The target, an HTH ArsR-type domain-containing protein from Halobacteriales (possibly a single domain of it): MSNNDFTRQMPTAAGDSDEPVTLMLEGEDVFAAADAIGSSSRWDLLTAIAAEPRSIGELVDILDLSKGTVSVHVSKFEEAGILEANYSVSDDGGVEKEITLAVEELTMDLTTI

The starting design, a 78-residue minibinder: DDDDDDYDEEEVVKVILKEIDELLKYAESIAKKKGDEEAEKLVKDAKDGAKSLKSKKVSVDEAEKEPEAVVLLVKAIQ

In silico complex, binder last:
Amino acid sequence: MSNNDFTRQMPTAAGDSDEPVTLMLEGEDVFAAADAIGSSSRWDLLTAIAAEPRSIGELVDILDLSKGTVSVHVSKFEEAGILEANYSVSDDGGVEKEITLAVEELTMDLTTI
Amino acid sequence: DDDDDDYDEEEVVKVILKEIDELLKYAESIAKKKGDEEAEKLVKDAKDGAKSLKSKKVSVDEAEKEPEAVVLLVKAIQ
């Protein structure tokens, strides 16, 4: 597998602009990602967010898990760089925490480990 | 499959307290952006309260109520 993208995307060529946002897993990042995705319950949470951005409350309702469990699930994915939280002021003046994908692909080059 | 969806209470509380810190940083940024000295003092008092909370052994139920309090603080400083 070649990661030589700059050669294939020279300005004079009709480039593919739909490249996914990718997290290359190296070193300790491999262990964080493996821990995050290595649970069926955490995978279900990831799947729900992959469908569309979700609040913590929505995840609680969708997954039928405690708020504490959802919070720790999200935290593990955030530490792995797979999910991110966005804070904003809601229409009623409160704070909304929305969880979104930080990346679209995880990759790991087994030839360099 | 006895997976990690049954996290122990200490781990859950730790994550909730971290979320409180993130919310308080957000509240502080809003207060500073507005130049509202009363709001900045309220945020500082809330940070001191959160720090005091971290020094206690709290239940998950107790910890889960604190993010809502910070949300109300943000409403008040707007």
């Amino acid at each position: 597998m070649s990661n030589n993208d700059f050669t294939r995307q020279m300005p004079t060529a009709a480039g593919d602009s739909d490249e996914p946002v990718t997290l290359m897993l190296e070193g300790e990042d491999v262990f964080a990602a493996a821990d995050a995705i290595g649970s069926s319950s955490r995978w279900d949470l990831l799947t729900a967010i992959a469908a569309e951005p979700r609040s913590i409350g929505e995840l609680v309702d969708i997954l039928d898990l405690s708020k504490g469990t959802v919070s720790v699930h999200v935290s593990k994915f955030e530490e792995a760089g797979i999910l991110e939280a966005n804070y904003s002021v809601s229409d009623d003046g409160g704070v909304e925490k929305e969880i979104t994908l930080a990346v679209e692909e995880l990759t790991m080059d087994l030839t360099t480990i | 499959d006895d997976d990690d969806d049954d996290y122990d209470e200490e781990e859950v509380v730790k994550v909730i307290l971290k979320e409180i810190d993130e919310l308080l940083k957000y509240a502080e940024s809003i207060a500073k952006k507005k130049g509202d000295e009363e709001a900045e003092k309220l945020v500082k008092d809330a940070k001191d309260g959160a720090k005091s909370l971290k020094s206690k052994k709290v239940s998950v139920d107790e910890a889960e109520k604190e993010p809502e309090a910070v949300v109300l603080l943000v409403k008040a400083i707007q």

The site on the target combined a helical surface, including Arg42 and the stretch from Lys67 to Glu78, with strands bearing Tyr87, Val89, Val95 and Lys97. The binder's acidic N-terminal loop lay against the helical part, its first helix ran across to the strands, and its third helix met the strands near Val95. Every structure and binding outcome described here was computed, and none was measured. Each mutant was built on the best design so far, the incumbent, and compared with it.

The first mutant had arginine in place of Tyr7 and leucine in place of Val74. Tyr7, in the binder's N-terminal loop, had hydrogen-bonded to the target's Arg42 and His73 and packed against Thr69, Val72, His73 and Lys76. Val74, in the third helix, had touched the target's Val95. The result was a large predicted loss, and the complex could not be modelled with confidence. An arginine between the target's Arg42 and Lys76 would plausibly be repelled, though the leucine may have contributed.

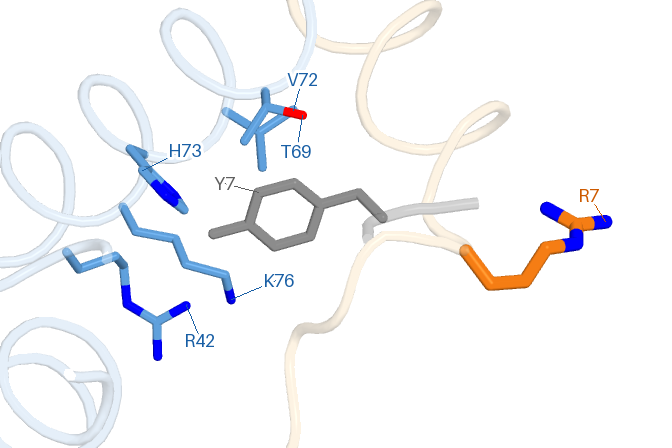
Arginine in place of Tyr7, overlaid on the earlier pose near the target's Arg42, His73 and Lys76, with the old side chain gray, the new one orange and target residues blue. These views use one predicted model apiece and draw its polar contacts as dashes; the description keeps to bonds found in a majority of the models.

The second mutant kept a ring, with phenylalanine in place of Tyr7, and added alanine in place of Val15, a first-helix residue that had rested on the target's Ser71, Val72 and Ser75. It was predicted to bind worse. Phe7 still packed on the target's Thr69, Val72 and His73 but, lacking a hydroxyl, made no hydrogen bonds, and Ala15 fell short of Ser75. Either shortfall could explain the loss, which a salt bridge from the binder's Lys18 to the target's Glu78 did not offset.

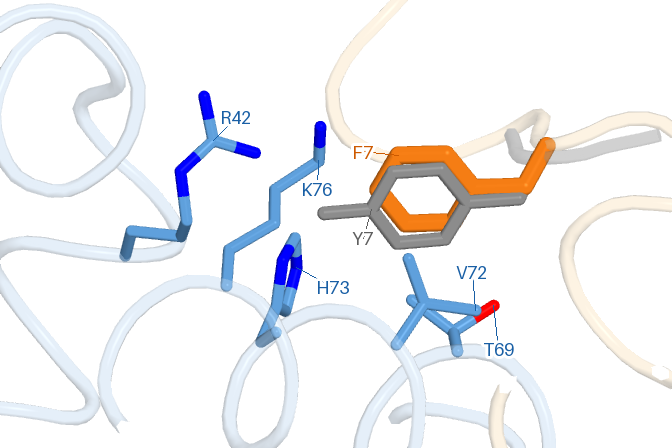
Phenylalanine in place of Tyr7, with the target's Arg42, Thr69, Val72, His73 and Lys76.

Next came glutamine in place of Pro67, a residue of the binder's third helix that had made no lasting contact with the target. The modelled interaction got stronger, and this mutant became the incumbent. Gln67 hydrogen-bonded to the target's Lys67, and the binder's Glu19 gained a hydrogen bond to the target's Ser71. The binder's Glu22 lost its bond to Tyr87, and its Tyr26 left Val95. A flexible polar side chain probably helped by reaching a partner unavailable to proline.

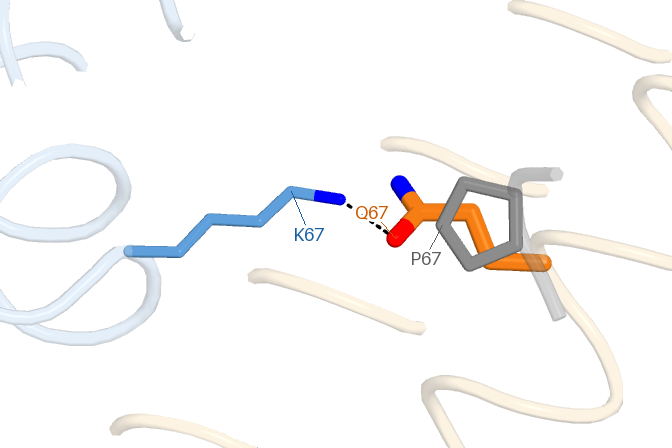
Glutamine in place of the binder's Pro67, with the target's Lys67.

The fourth mutant combined valine in place of Tyr7 with aspartate in place of Glu19, the first-helix residue that linked the target's Ser71 and Lys97. It underperformed in silico. Val7 reached only the target's Thr69 and Val72. Asp19 kept the salt bridge to Lys97 but bonded to Tyr87 instead of Ser71. With that charge pair intact, the missing tyrosine contacts seemed the likelier cause, although the mutations were not separated.

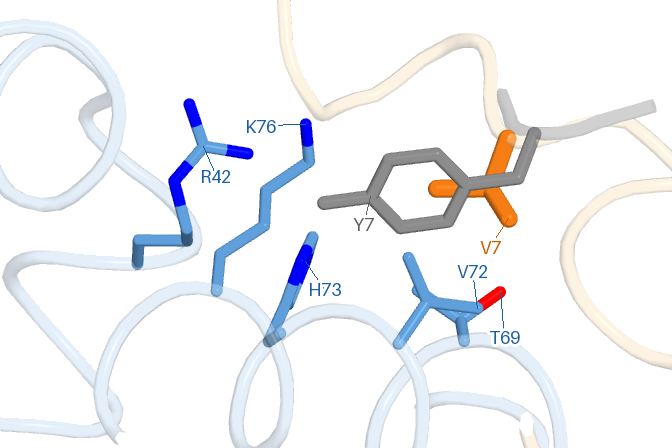
Valine in place of Tyr7, with the target's Arg42, Thr69, Val72, His73 and Lys76.

Leucine in place of Glu22 was tested alone. In the incumbent, this first-helix glutamate formed a salt bridge with the target's Lys97 while lying near the like-charged Glu78. The mutant was a poorer predicted binder. Leu22 only grazed the target's Tyr87, so the salt bridge had apparently been worth more than relief from the neighbouring negative charge.

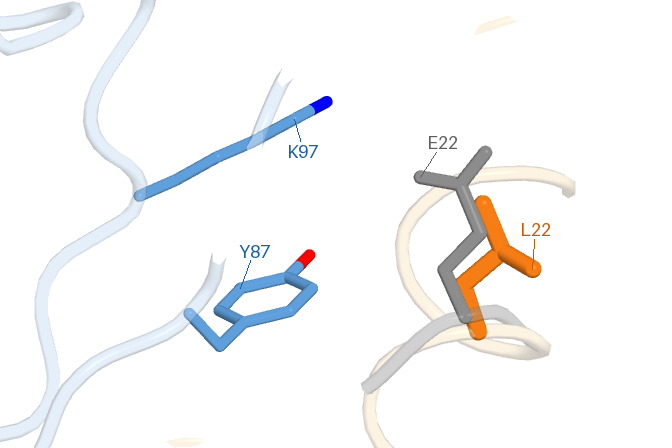
Leucine in place of Glu22, with the target's Tyr87 and Lys97.

Phenylalanine in place of Glu19, again alone, altered the binder's link to the target's Ser71 and Lys97. Predicted binding fell sharply. The ring packed against the target's Tyr87 and Lys97 but could supply neither the hydrogen bond nor the salt bridge. The binder's Gln67 also lost its bond to the target's Lys67, and its Asp5 a bond to Ser39. Added packing seemed a poor exchange for an acid beside Lys97.

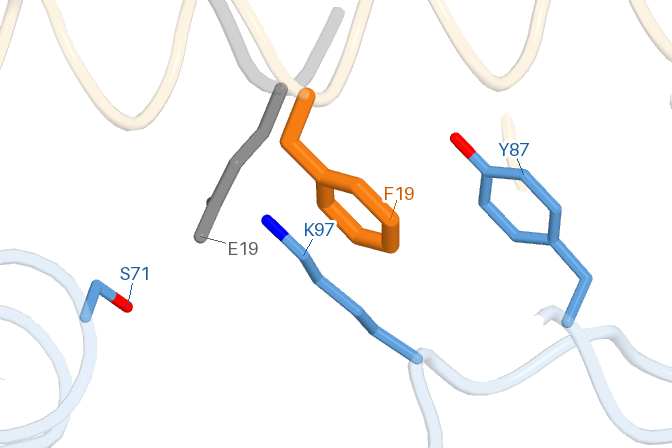
Phenylalanine in place of Glu19, with the target's Ser71, Tyr87 and Lys97.

The seventh mutant carried leucine in place of Tyr7, whose contacts ran from the target's Arg42 to Lys76, and aspartate in place of Glu19, the partner of Ser71 and Lys97. It was predicted to bind far worse. Asp19 behaved as before, while Leu7 touched only the target's Thr69. Since this mutant differed from the fourth only at position 7, leucine appeared to fit there even less well than valine, perhaps because it missed Val72.

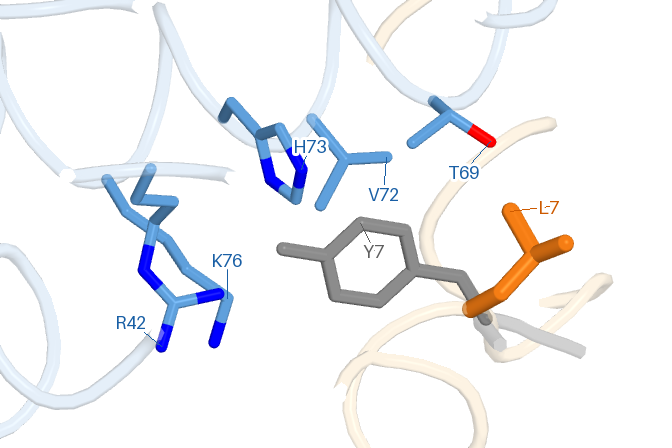
Leucine in place of Tyr7, with the target's Arg42, Thr69, Val72, His73 and Lys76.

Lysine in place of Glu19 reversed the charge facing the target's Lys97. It came with alanine in place of Leu23, which had packed on the target's Tyr87 a helical turn further along. The pair brought a large predicted loss and left no reliable model of the complex. Repulsion between the lysines and lost nonpolar packing were both plausible causes.

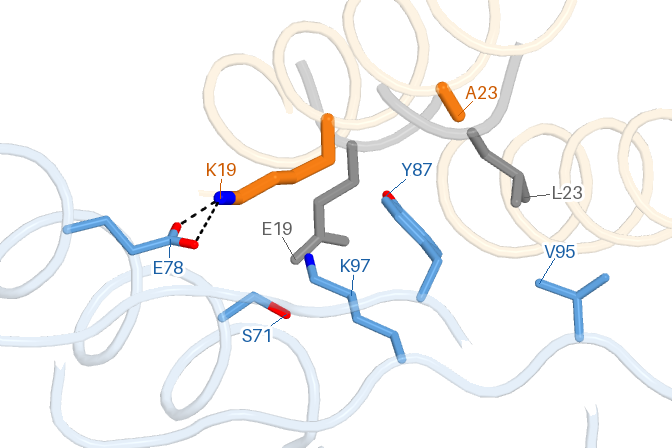
Lysine in place of Glu19 and alanine in place of Leu23, with the target's Ser71, Glu78, Tyr87, Val95 and Lys97.

The ninth mutant had leucine in place of Tyr26 and asparagine in place of Gln78. Tyr26, in the first helix, had lain on the target's Tyr87 and Val89, and Gln78, at the binder's C-terminus, had also touched Val89. This mutant outperformed the incumbent in silico and succeeded it. Leu26 packed on the target's Tyr87 and Ser88, and Asn78 stayed on Val89. Elsewhere, the binder's Asp4 gained a salt bridge to the target's Arg42, its Val12 met Val72, and its Glu19 packed on Tyr87. Smaller side chains may have let the binder settle better along the site, but neither mutation could be credited alone.

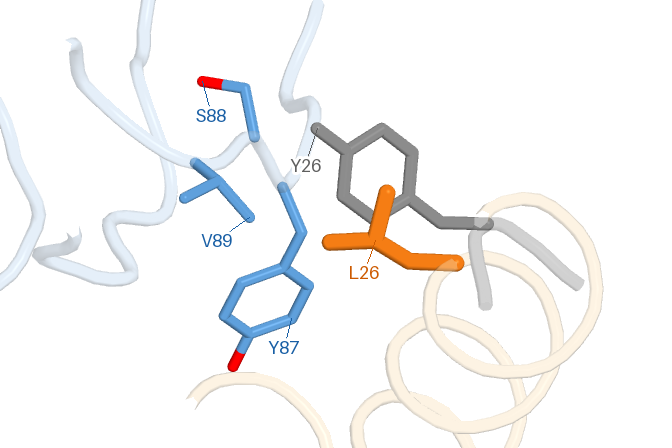
Leucine in place of Tyr26, with the target's Tyr87, Ser88 and Val89.

On this background, arginine in place of Tyr7 was paired with phenylalanine in place of Glu19. The tyrosine had still bonded to the target's Arg42 and His73, and the glutamate had engaged Ser71, Tyr87 and Lys97. The mutant was a much poorer predicted binder, with no dependable placement on the target. Phe19 had already been costly alone, so the arginine's share remained unknown.

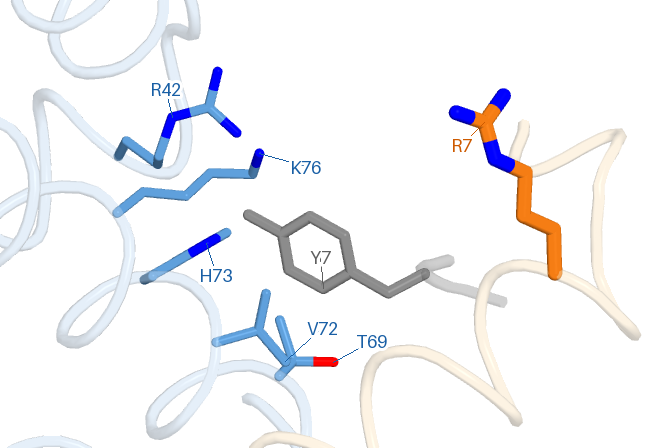
Arginine in place of Tyr7, overlaid on the earlier pose among the target's Arg42, Thr69, Val72, His73 and Lys76.

The eleventh mutant introduced asparagine in place of Asp5, a loop residue then hydrogen-bonded to the target's Ser41, and methionine in place of Ile30, a first-helix residue that just brushed the target's Val89. Predicted binding was essentially unchanged, and the incumbent stayed. Asn5 kept the hydrogen bond, which suggested that it needed no charge. Met30 packed more fully on Val89 without evident benefit.

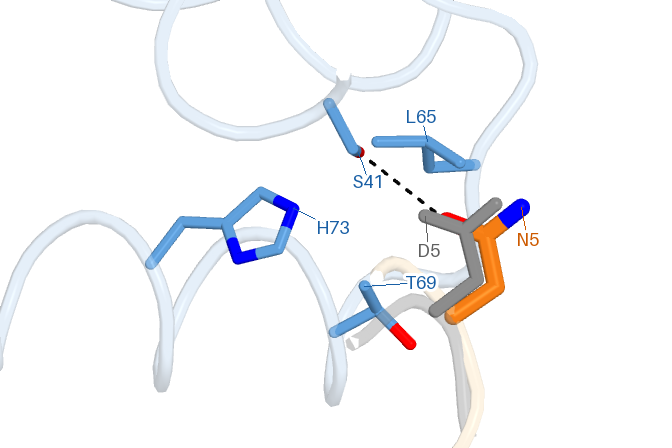
Asparagine in place of Asp5, with the target's Ser41, Leu65, Thr69 and His73.

Glutamate in place of Asp3 lengthened a binder loop residue that had no persistent partner on the target. The modelled interaction was about as strong as before, and the mutation was not kept. Glu3 found no partner either, as might be expected of a conservative change outside the interface.

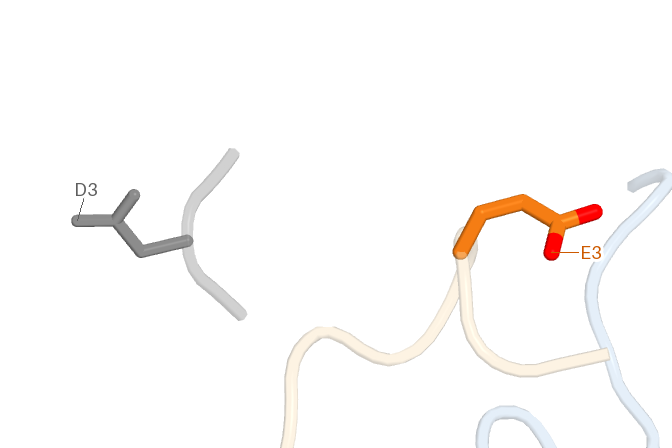
Glutamate in place of Asp3, with the old binder overlaid on the new pose and no target residue near enough to draw.

Leucine in place of Val15 was then combined with leucine in place of Gln67. The valine had sat on the target's Ser71, Val72 and Ser75, and the glutamine by now bonded to the target's Lys67 and Tyr87. The modelled interaction got much weaker. Leu15 lost touch with Ser71, Leu67 held no contact, and the binder's Asp4 and Asp5 lost their links to the target's Arg42 and Ser41. Extra bulk at position 15 may have shifted the helix, and the missing hydrogen bonds at 67 could have mattered as much.

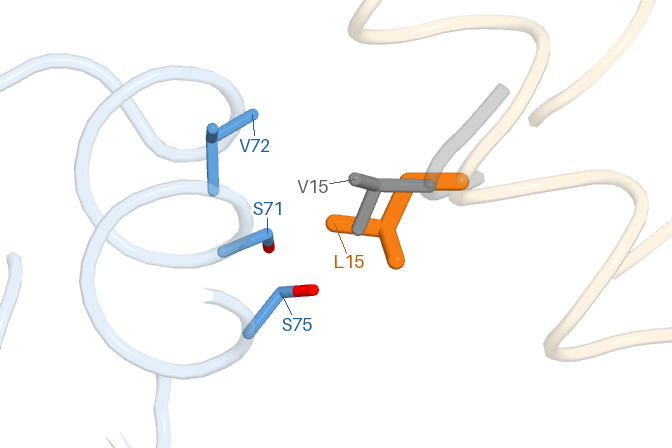
Leucine in place of Val15, with the target's Ser71, Val72 and Ser75.

The fourteenth mutant placed an acid near the target's Arg42, His73 and Lys76, with glutamate in place of Tyr7. It also had histidine in place of Glu22, which had packed on the target's Tyr87 and paired with Lys97. It underperformed badly in silico. Despite its basic surroundings, Glu7 formed no stable contact, and His22 kept the packing but not the salt bridge. Complementary charge apparently could not stand in for the ring, though the change at 22 probably added to the loss.

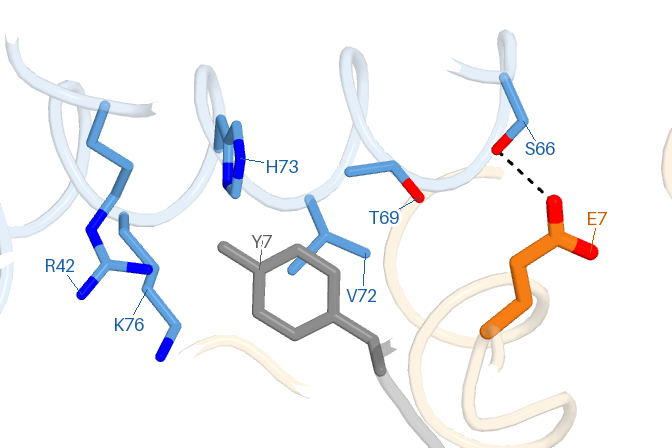
Glutamate in place of Tyr7, with the target's Arg42, Ser66, Thr69, Val72, His73 and Lys76.

Asparagine in place of Tyr7 put a small, neutral polar group where the ring had lain on the target's helix. It was accompanied by methionine in place of Asn78, which had touched the target's Val89. A large predicted loss followed. Met78 kept Val89 and also reached Gly93, but Asn7 made no lasting contact, and the salt bridge from the binder's Asp4 to the target's Arg42 disappeared. The loop had probably lost its anchor.

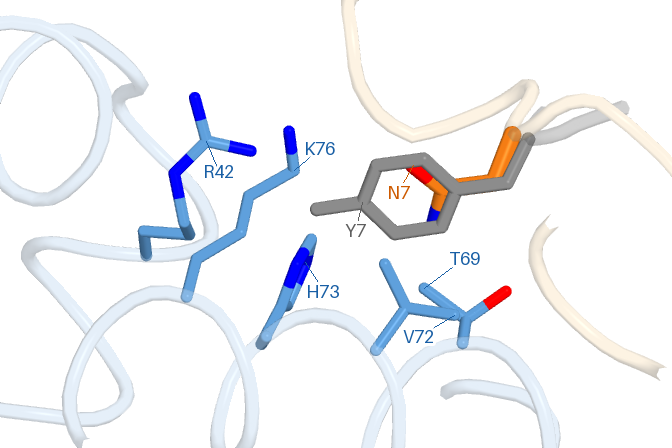
Asparagine in place of Tyr7, with the target's Arg42, Thr69, Val72, His73 and Lys76.

Arginine in place of Lys75 changed a third-helix residue that had leaned on the target's Val95. The mutant was predicted to bind about equally well and was not adopted. Arg75 kept that packing and added a hydrogen bond to the backbone of the target's Gly93, which seemingly counted for little.

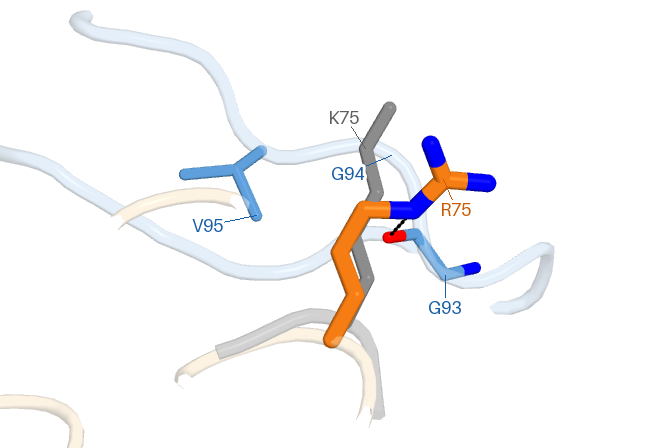
Arginine in place of Lys75, with the target's Gly93, Gly94 and Val95.

Methionine in place of Lys75 removed the charge from the same contact with the target's Val95. It performed on a par with the incumbent in silico, which stayed in place. Met75 still packed on Val95, suggesting that the long carbon chain common to all three residues sufficed.

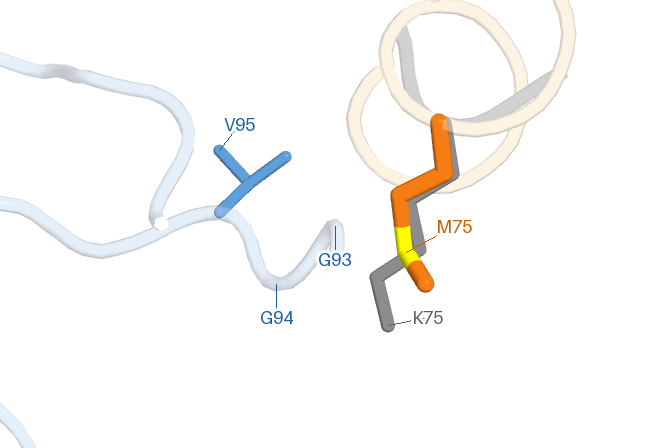
Methionine in place of Lys75, with the target's Gly93, Gly94 and Val95.

The best design overall was the ninth mutant, carrying glutamine in place of Pro67, leucine in place of Tyr26 and asparagine in place of Gln78. It was predicted to bind far better than the starting design, with a confidently modelled interface.

Its sequence: DDDDDDYDEEEVVKVILKEIDELLKLAESIAKKKGDEEAEKLVKDAKDGAKSLKSKKVSVDEAEKEQEAVVLLVKAIN

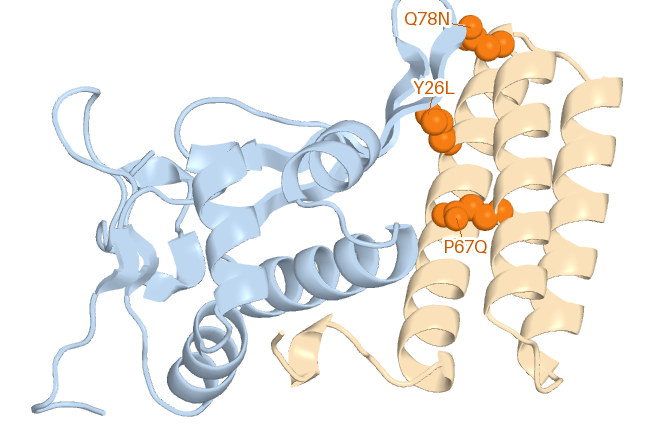
The final complex, with the target pale blue, the binder pale orange and the side chains that differ from the start as orange spheres.

On the target's helical surface, the predictions favored tyrosine at binder position 7, with its ring on Thr69, Val72, His73 and Lys76 and hydrogen bonds to Arg42 and His73. Every replacement accompanied a predicted loss, although none was tested alone. Valine at 15 appeared to suit the target's Ser71, Val72 and Ser75, with the same caveat. The clearest preferences were for acids at binder positions 19 and 22, facing the target's Lys97, and for glutamine over proline at 67, within reach of the target's Lys67 and Tyr87.

Along the strands, the favored design laid leucines at 23 and 26 on the target's Tyr87, asparagine at 78 on Val89, and Val71, Val74 and Lys75 on Val95. Binder positions 3, 5, 30 and 75 tolerated the changes tried. The predictions argued against giving up the ring or hydroxyl at 7, placing positive charge at 7 or 19, and trading the polar contacts at 19, 22 or 67 for hydrophobic bulk.